The site on this target, an IPExxxVDY family protein from Fulvivirga, poses a mixed chemical problem. Aromatic and aliphatic side chains lie among acidic and basic ones, across helices, strands and loops, so a binder has to cover nonpolar surface while accommodating the charges around it. The binder here is a nanobody (VHH) of 117 residues.

Target sequence: MKKTRLIIDHEYEFDLLGVIASVKSYKLAWAINKKLDIRLVKQEDFILEMRNNGKANFINYLFDPETSYFHLFKNKSIEGENTHLVPELNHFDYIVKIDRHSQSFAKEEILKELKEVPWIEYIAAIEVEKLKSKDNFLT

Starting nanobody: QVQLVESGGGLVQAGGSLRLSCAASGISISRYILAWYRQDPGKQRALVARITRKGTTSYDDSVKGRFTISRDNAKNTVHLQMNSLKPEDTAVYYCNAGRLLTPEEYWGQGTQVTVSS

Predicted complex (target, then binder):
């Protein structure tokens, strides 16, 4: 009998939200911090290495209380190649990435809370498994 | 110091009602997701009902339509109205306050609910 072992790709252990907001990233981070009572802190840029060996930099905020994480990314690059973190959804200004952890309903509750932020014009859950660009978030 | 103190438990006959209360001190519950859990002997605590900061509720299937969770941010209390009680509802009930994305969580000491047939 031939033993074949399926190599399981990375599981996408995160949820994504798309955000339309015209304010600067620091203002959005402040409003999210106030609304959710968390502490997003600006990090070094998120660097995407593309197939053409080009690089693109994205604004990156993180809240990481050790059992979960919450990233706020600007969707459009700020340095390097002129691109988007999620190119197929380039109408979103920001991308939120949330740890898919044992706290059930976190995504839905965060979505409900953030809909009340005045500077957020639109927010929606993104179906990660159907994104062409989903591997951009694995590093 | 944060404290959650449950009250309102006791002995009740099947078909009866109880109202559990949880009074919080040392926190403002307006910042928290509030829940009631139950614990059976030898088992882990199980979620019974949850209410978000905005008042959205969810319930274990076994209690839907019989139990109602509510919050009173002004009085810093959370309640569980338990109607149409069954012997299967017998357990220790715990109040819980938690926050999204963090391990910050508080528990009450528990209150016994006993439903006789």
């Amino acid at each position: 009998m031939k033993k074949t072992r399926l190599i399981i790709d990375h599981e996408y252990e995160f949820d994504l939200l798309g955000v339309i907001a015209s304010v600067k990233s620091y203002k959005l981070a402040w409003a999210i911090n106030k609304k959710l009572d968390i502490r997003l802190v600006k990090q070094e840029d998120f660097i995407l290495e593309m197939r053409n060996n080009g690089k693109a930099n994205f604004i990156n905020y993180l809240f990481d209380p050790e059992t979960s994480y919450f990233h706020l990314f600007k969707n459009k690059s700020i340095e390097g190649e002129n691109t988007h973190l999620v190119p197929e959804l380039n109408h979103f200004d920001y991308i939120v990435k949330i740890d898919r952890h044992s706290q059930s309903f976190a995504k839905e509750e965060i979505l409900k809370e953030l809909k009340e932020v005045p500077w957020i014009e639109y927010i929606a859950a993104i179906e990660v498994e159907k994104l062409k660009s989903k591997d951009n978030f694995l590093t | 110091q944060v404290q959650l103190v449950e009250s309102g438990g006791g002995l009740v006959q099947a078909g009866g009602s109880l109202r559990l209360s949880c009074a919080a001190s040392g926190i403002s519950i307006s910042r928290y997701i509030l829940a009631w859990y139950r614990q059976d002997p030898g088992k882990q605590r199980a979620l019974v009902a949850r209410i978000t900061r905005k008042g959205t509720t969810s319930y274990d299937d076994s209690v839907k339509g019989r139990f109602t969770i509510s919050r009173d941010n002004a009085k810093n209390t959370v309640h569980l109205q338990m109607n149409s009680l069954k012997p299967e509802d017998t357990a220790v009930y715990y109040c819980n306050a938690g926050r999204l994305l963090t391990p910050e969580e508080y528990w009450g000491q528990g209150t016994q609910v006993t439903v006789s047939s």

All structures and binding outcomes are computed predictions, not laboratory measurements. Residues are numbered sequentially along each chain, not by an antibody scheme. Each step makes one or more replacements in the reference, meaning the best design up to that point.

## Step 1: position 52

The T52F form of the binder is predicted to grip the target more tightly. In CDR2, the original threonine packs only against target E109. Phenylalanine keeps that contact and also reaches target F105, although binder T102 loses its packing on target P65. The larger ring probably helps by covering an aromatic surface that threonine is too short to reach. T52F joins the reference.

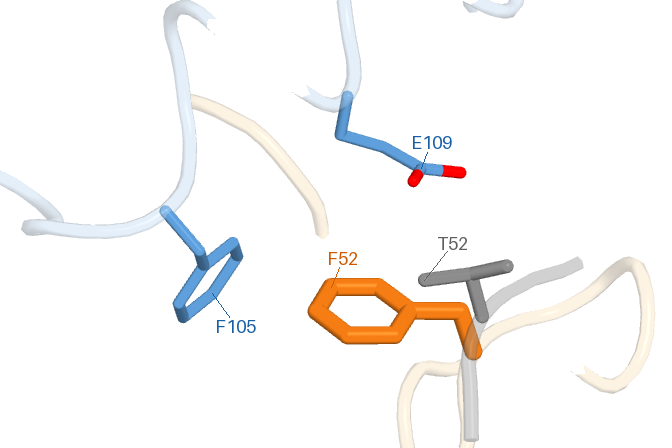
T52F beside target F105 and E109, with the old side chain gray, the new one orange and target residues blue. Here and below, any dashes link polar atoms that lie close in one sampled model; a bond that most other predictions lack is treated as absent in the text.

## Step 2: position 98

Introduced into this binder, G98E is a predicted improvement for binding. This CDR3 glycine has no side chain and no lasting contact with the target. Glutamate hydrogen-bonds to target Q103 and packs on F105, and binder T102 recovers its contact with P65. A polar tip on a nonpolar stem seems well suited to a spot where an amide neighbors an aromatic ring. G98E is kept.

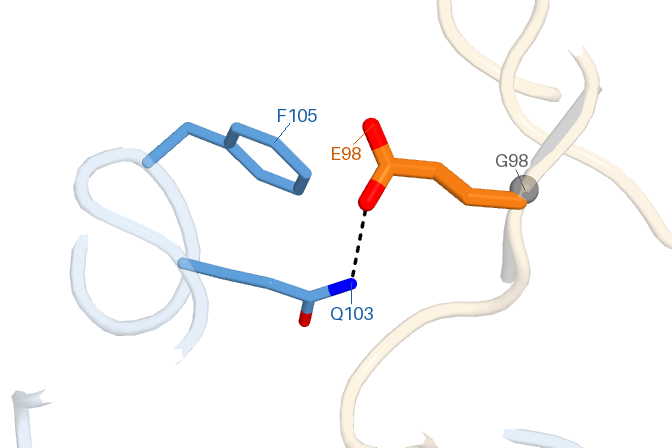
G98E with target Q103 and F105.

## Step 3: position 98

Basically, E98N pushes predicted binding downward. Asparagine still hydrogen-bonds to target Q103, but it no longer packs on F105, and binder L100 loses that ring too. A backbone hydrogen bond gained between binder T102 and Q103 does not compensate. This suggests that glutamate's reach matters as well as its hydrogen bond, though its charge is also removed here. E98 stays.

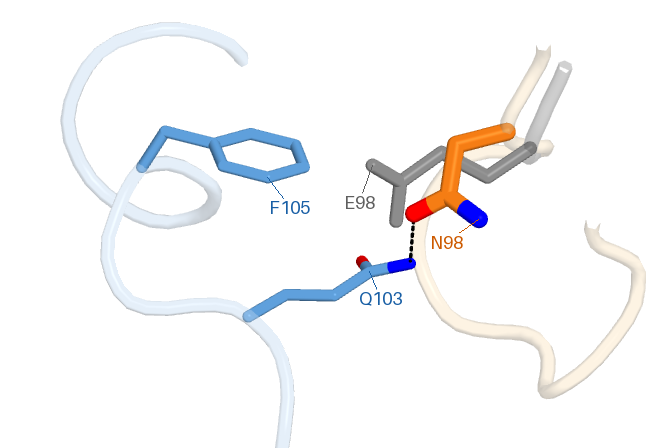
E98N with target Q103 and F105.

## Step 4: positions 28 and 56

The modelled grip of the S28D+T56D variant on the target tightens. Position 28, in CDR1, makes no steady contact as either residue. In CDR2, T56 only grazes target K112, whereas D56 forms a salt bridge with it, at the price of sitting near the like charge of target E109. The bridge is the likelier source of the gain, but neither replacement is tested alone. Both enter the reference.

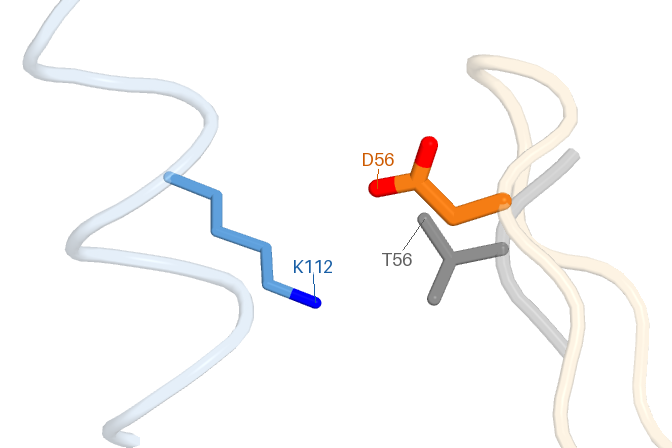
T56D with target K112.

## Step 5: position 52

The F52S form of the binder is expected to grip the target less tightly. Phenylalanine packs on target F105 and E109, while serine merely brushes E109. Binder L100 also loses its contact with F105. A small polar side chain apparently leaves this patch poorly covered, and F52 remains.

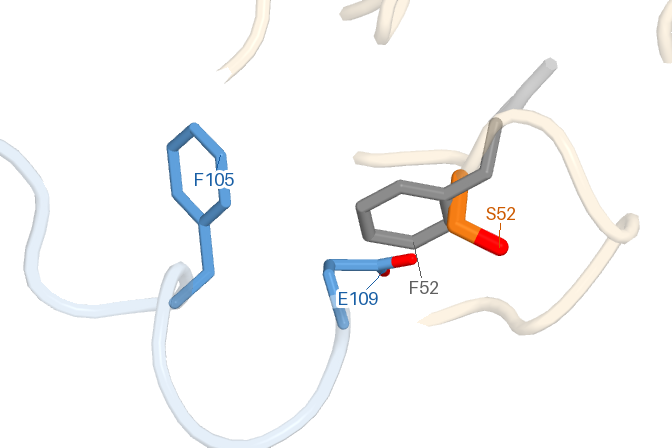
F52S with target F105 and E109.

## Step 6: position 100

Introduced into this binder, L100V is a large setback for predicted binding. In the reference, this CDR3 leucine lies against target F105, A106 and E109. Valine packs on A106 and I110 instead, giving up F105 and E109. Binder D56 is no longer close to the like charge of E109, but that does not rescue the variant. Both side chains are hydrophobic, so the loss probably comes from shape: valine is shorter and branches nearer the backbone. L100 is retained.

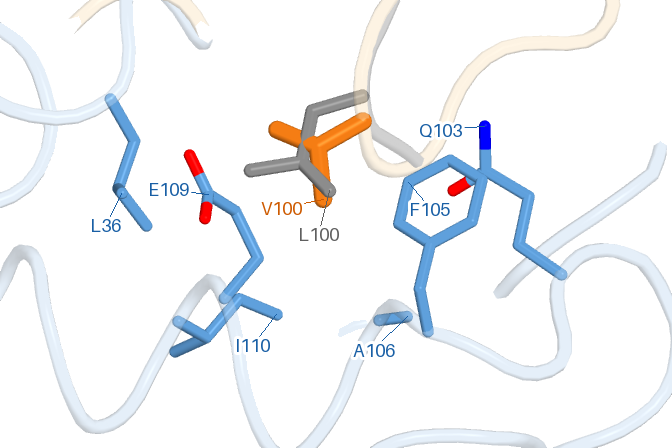
L100V among target L36, Q103, F105, A106, E109 and I110.

## Step 7: position 50

Basically, R50I pushes computed binding downward. Arginine and isoleucine both pack on target F105 from this CDR2 position, so the contacts do not explain the drop. Arginine's long chain and flat, charged end may suit an aromatic ring better, but that is conjecture. The reference keeps R50.

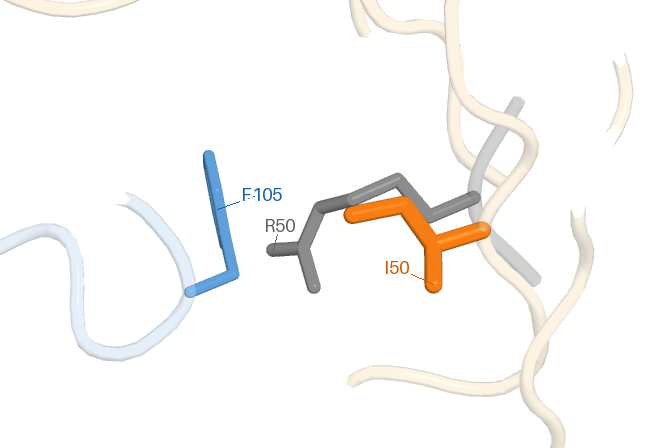
R50I with target F105.

## Step 8: positions 98 and 99

The predicted grip of the E98D+R99T variant on the target loosens sharply. The model cannot place this binder with confidence, so its new contacts are unknown. In the reference, E98 engages target Q103 and F105. R99 forms a salt bridge with target D37, hydrogen-bonds to that residue's backbone, and makes a backbone hydrogen bond with Q103. Aspartate shortens the reach at 98, and threonine removes the positive charge at 99. Either could be responsible, and neither is carried forward.

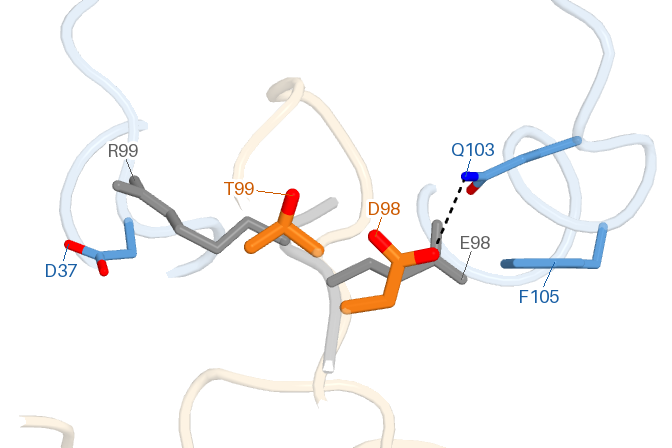
E98D+R99T with target D37, Q103 and F105.

## Step 9: positions 31 and 50

The R31W+R50K form of the binder is predicted to grip the target far less tightly. In CDR1, R31 makes a salt bridge with target D37, which tryptophan can only pack against. At 50, lysine keeps the charge but hardly reaches target F105, where arginine packs. Binder L101 gains a backbone hydrogen bond to target S68, which is not enough. The lost bridge and the thinner packing may both contribute, and this step cannot separate them. Both arginines stay.

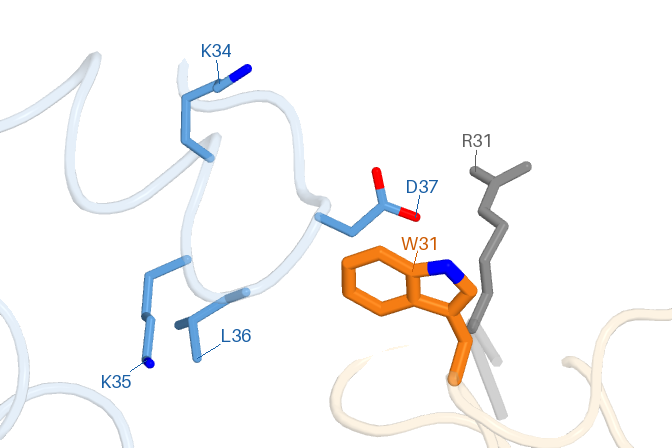
R31W with target K34, K35, L36 and D37.

## Step 10: position 52

Introduced into this binder, F52T is an expected setback for binding. The restored threonine packs on target E109 and hydrogen-bonds to it, but contact with F105 disappears, both here and at binder L100. Together with the serine result, this suggests that covering F105 is worth more than a polar bond to E109. F52 stays in the reference.

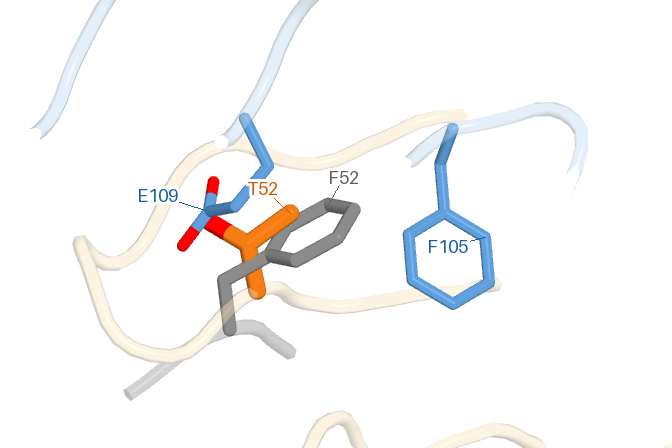
F52T with target F105 and E109.

## Step 11: position 54

Basically, K54L pushes predicted binding upward. This CDR2 lysine packs on target E113 and E116 and forms a salt bridge with E116, but it also lies near the positive charge of target K35. Leucine gives up the bridge, avoids the repulsion and extends the packing to K112. Charged side chains have nonpolar stems, and resting on these without a charge conflict appears to be the better trade. K54L joins the reference.

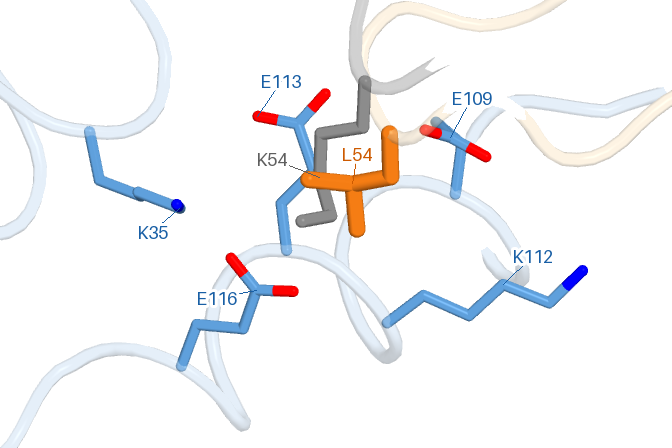
K54L among target K35, E109, K112, E113 and E116.

## Step 12: position 58

The modelled grip of the S58N variant on the target neither tightens nor loosens appreciably. Neither serine nor asparagine makes a lasting target contact from this CDR2 position, which fits the lack of effect. The reference keeps S58.

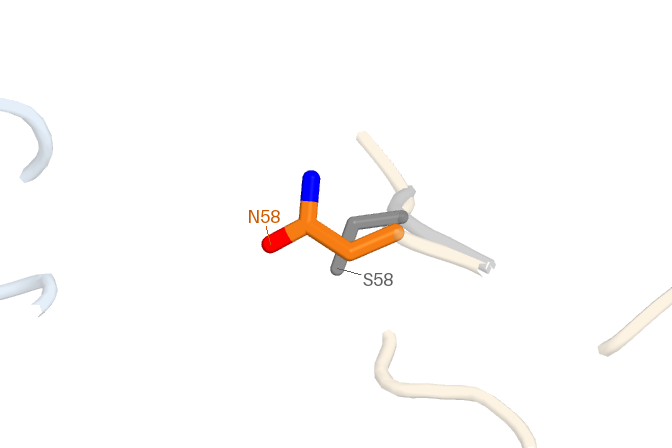
S58N, with no target residue near enough to be drawn.

## Step 13: position 54

The L54Y form of the binder is expected to grip the target less tightly. Leucine rests on target K112, E113 and E116, but tyrosine retains only E113. Binder L101 picks up packing on target F63 without making up the difference. A rigid, flat ring seems to fit this helical surface less well than a compact aliphatic group. L54 remains.

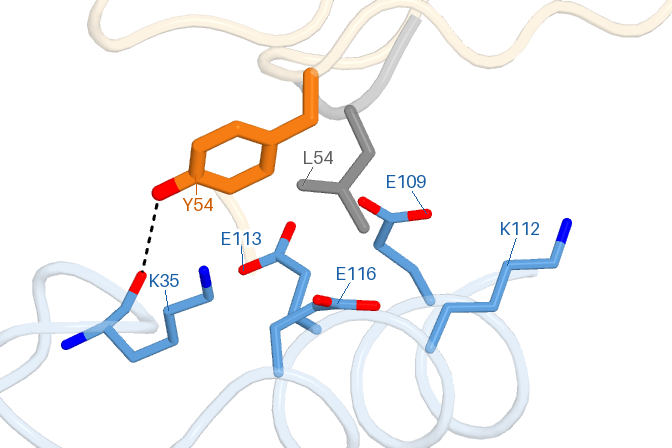
L54Y among target K35, E109, K112, E113 and E116.

## Step 14: positions 54 and 103

Introduced into this binder, L54I+P103D is a roughly neutral change for predicted binding. Isoleucine preserves the packing on target K112, E113 and E116. In CDR3, aspartate at 103 keeps proline's contact with target T67 but not with P65. Elsewhere, binder R53 gains packing on target L36 and a hydrogen bond to its backbone, while binder L100 loses E109. Both replacements may be tolerated, or their effects may cancel. Neither is adopted.

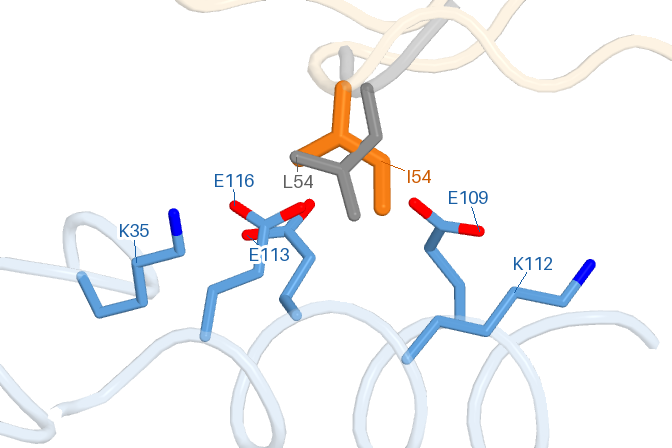
L54I among target K35, E109, K112, E113 and E116.

## Step 15: position 53

Basically, R53P pushes computed binding steeply downward. In the reference, this CDR2 arginine hydrogen-bonds to the backbone of target K35 and forms a salt bridge with E113. The proline variant has no reliably modelled position on the target. Proline cannot supply arginine's charge or hydrogen-bond donors, and it may also distort the loop carrying F52, L54 and D56. R53 is kept.

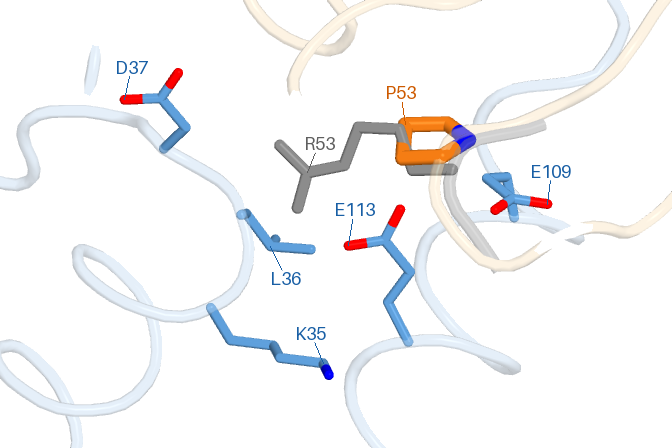
R53P laid onto the reference's pose, with target K35, L36, D37, E109 and E113.

## What the predictions favor

The best design overall is the reference reached at step 11, carrying S28D+T52F+K54L+T56D+G98E. Its interface is modelled with confidence, and it is predicted to bind far better than the starting nanobody.

Final nanobody: QVQLVESGGGLVQAGGSLRLSCAASGIDISRYILAWYRQDPGKQRALVARIFRLGDTSYDDSVKGRFTISRDNAKNTVHLQMNSLKPEDTAVYYCNAERLLTPEEYWGQGTQVTVSS

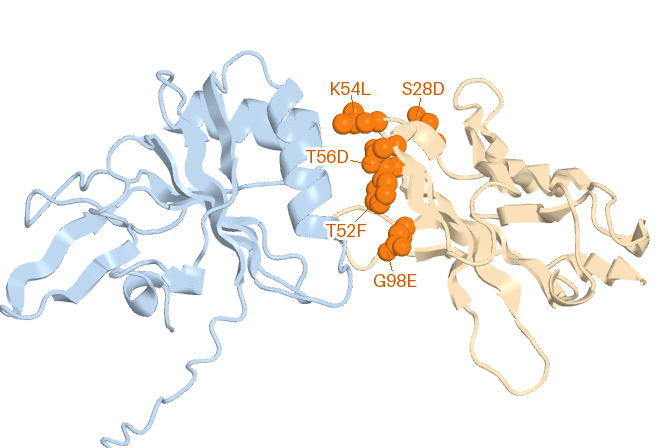
The whole final complex, with the target pale blue, the binder pale orange and side chains that differ from the start as orange spheres.

Above all, the predictions favor covering target F105, which binder I33, R50, F52, E98 and L100 surround. Among the residues tried, that means an aromatic ring at 52, leucine at 100, arginine at 50, and a glutamate at 98 that reaches both F105 and Q103. Binder L101, never varied, adds packing on target I38, F70 and I110.

Around this core, the favored design pairs charges: binder R31 and R99 with target D37, R53 with E113, and D56 with K112. Each of these binder residues is tested only alongside another replacement or by proline, so the value of each bridge is uncertain. Position 54 does best with a branched aliphatic side chain lying on target K112, E113 and E116. Positions 28 and 58 make no steady contact.

The predictions argue against shortening the side chains around F105, placing lysine or tyrosine at 54, putting proline at 53, and the paired replacements that remove an arginine from D37.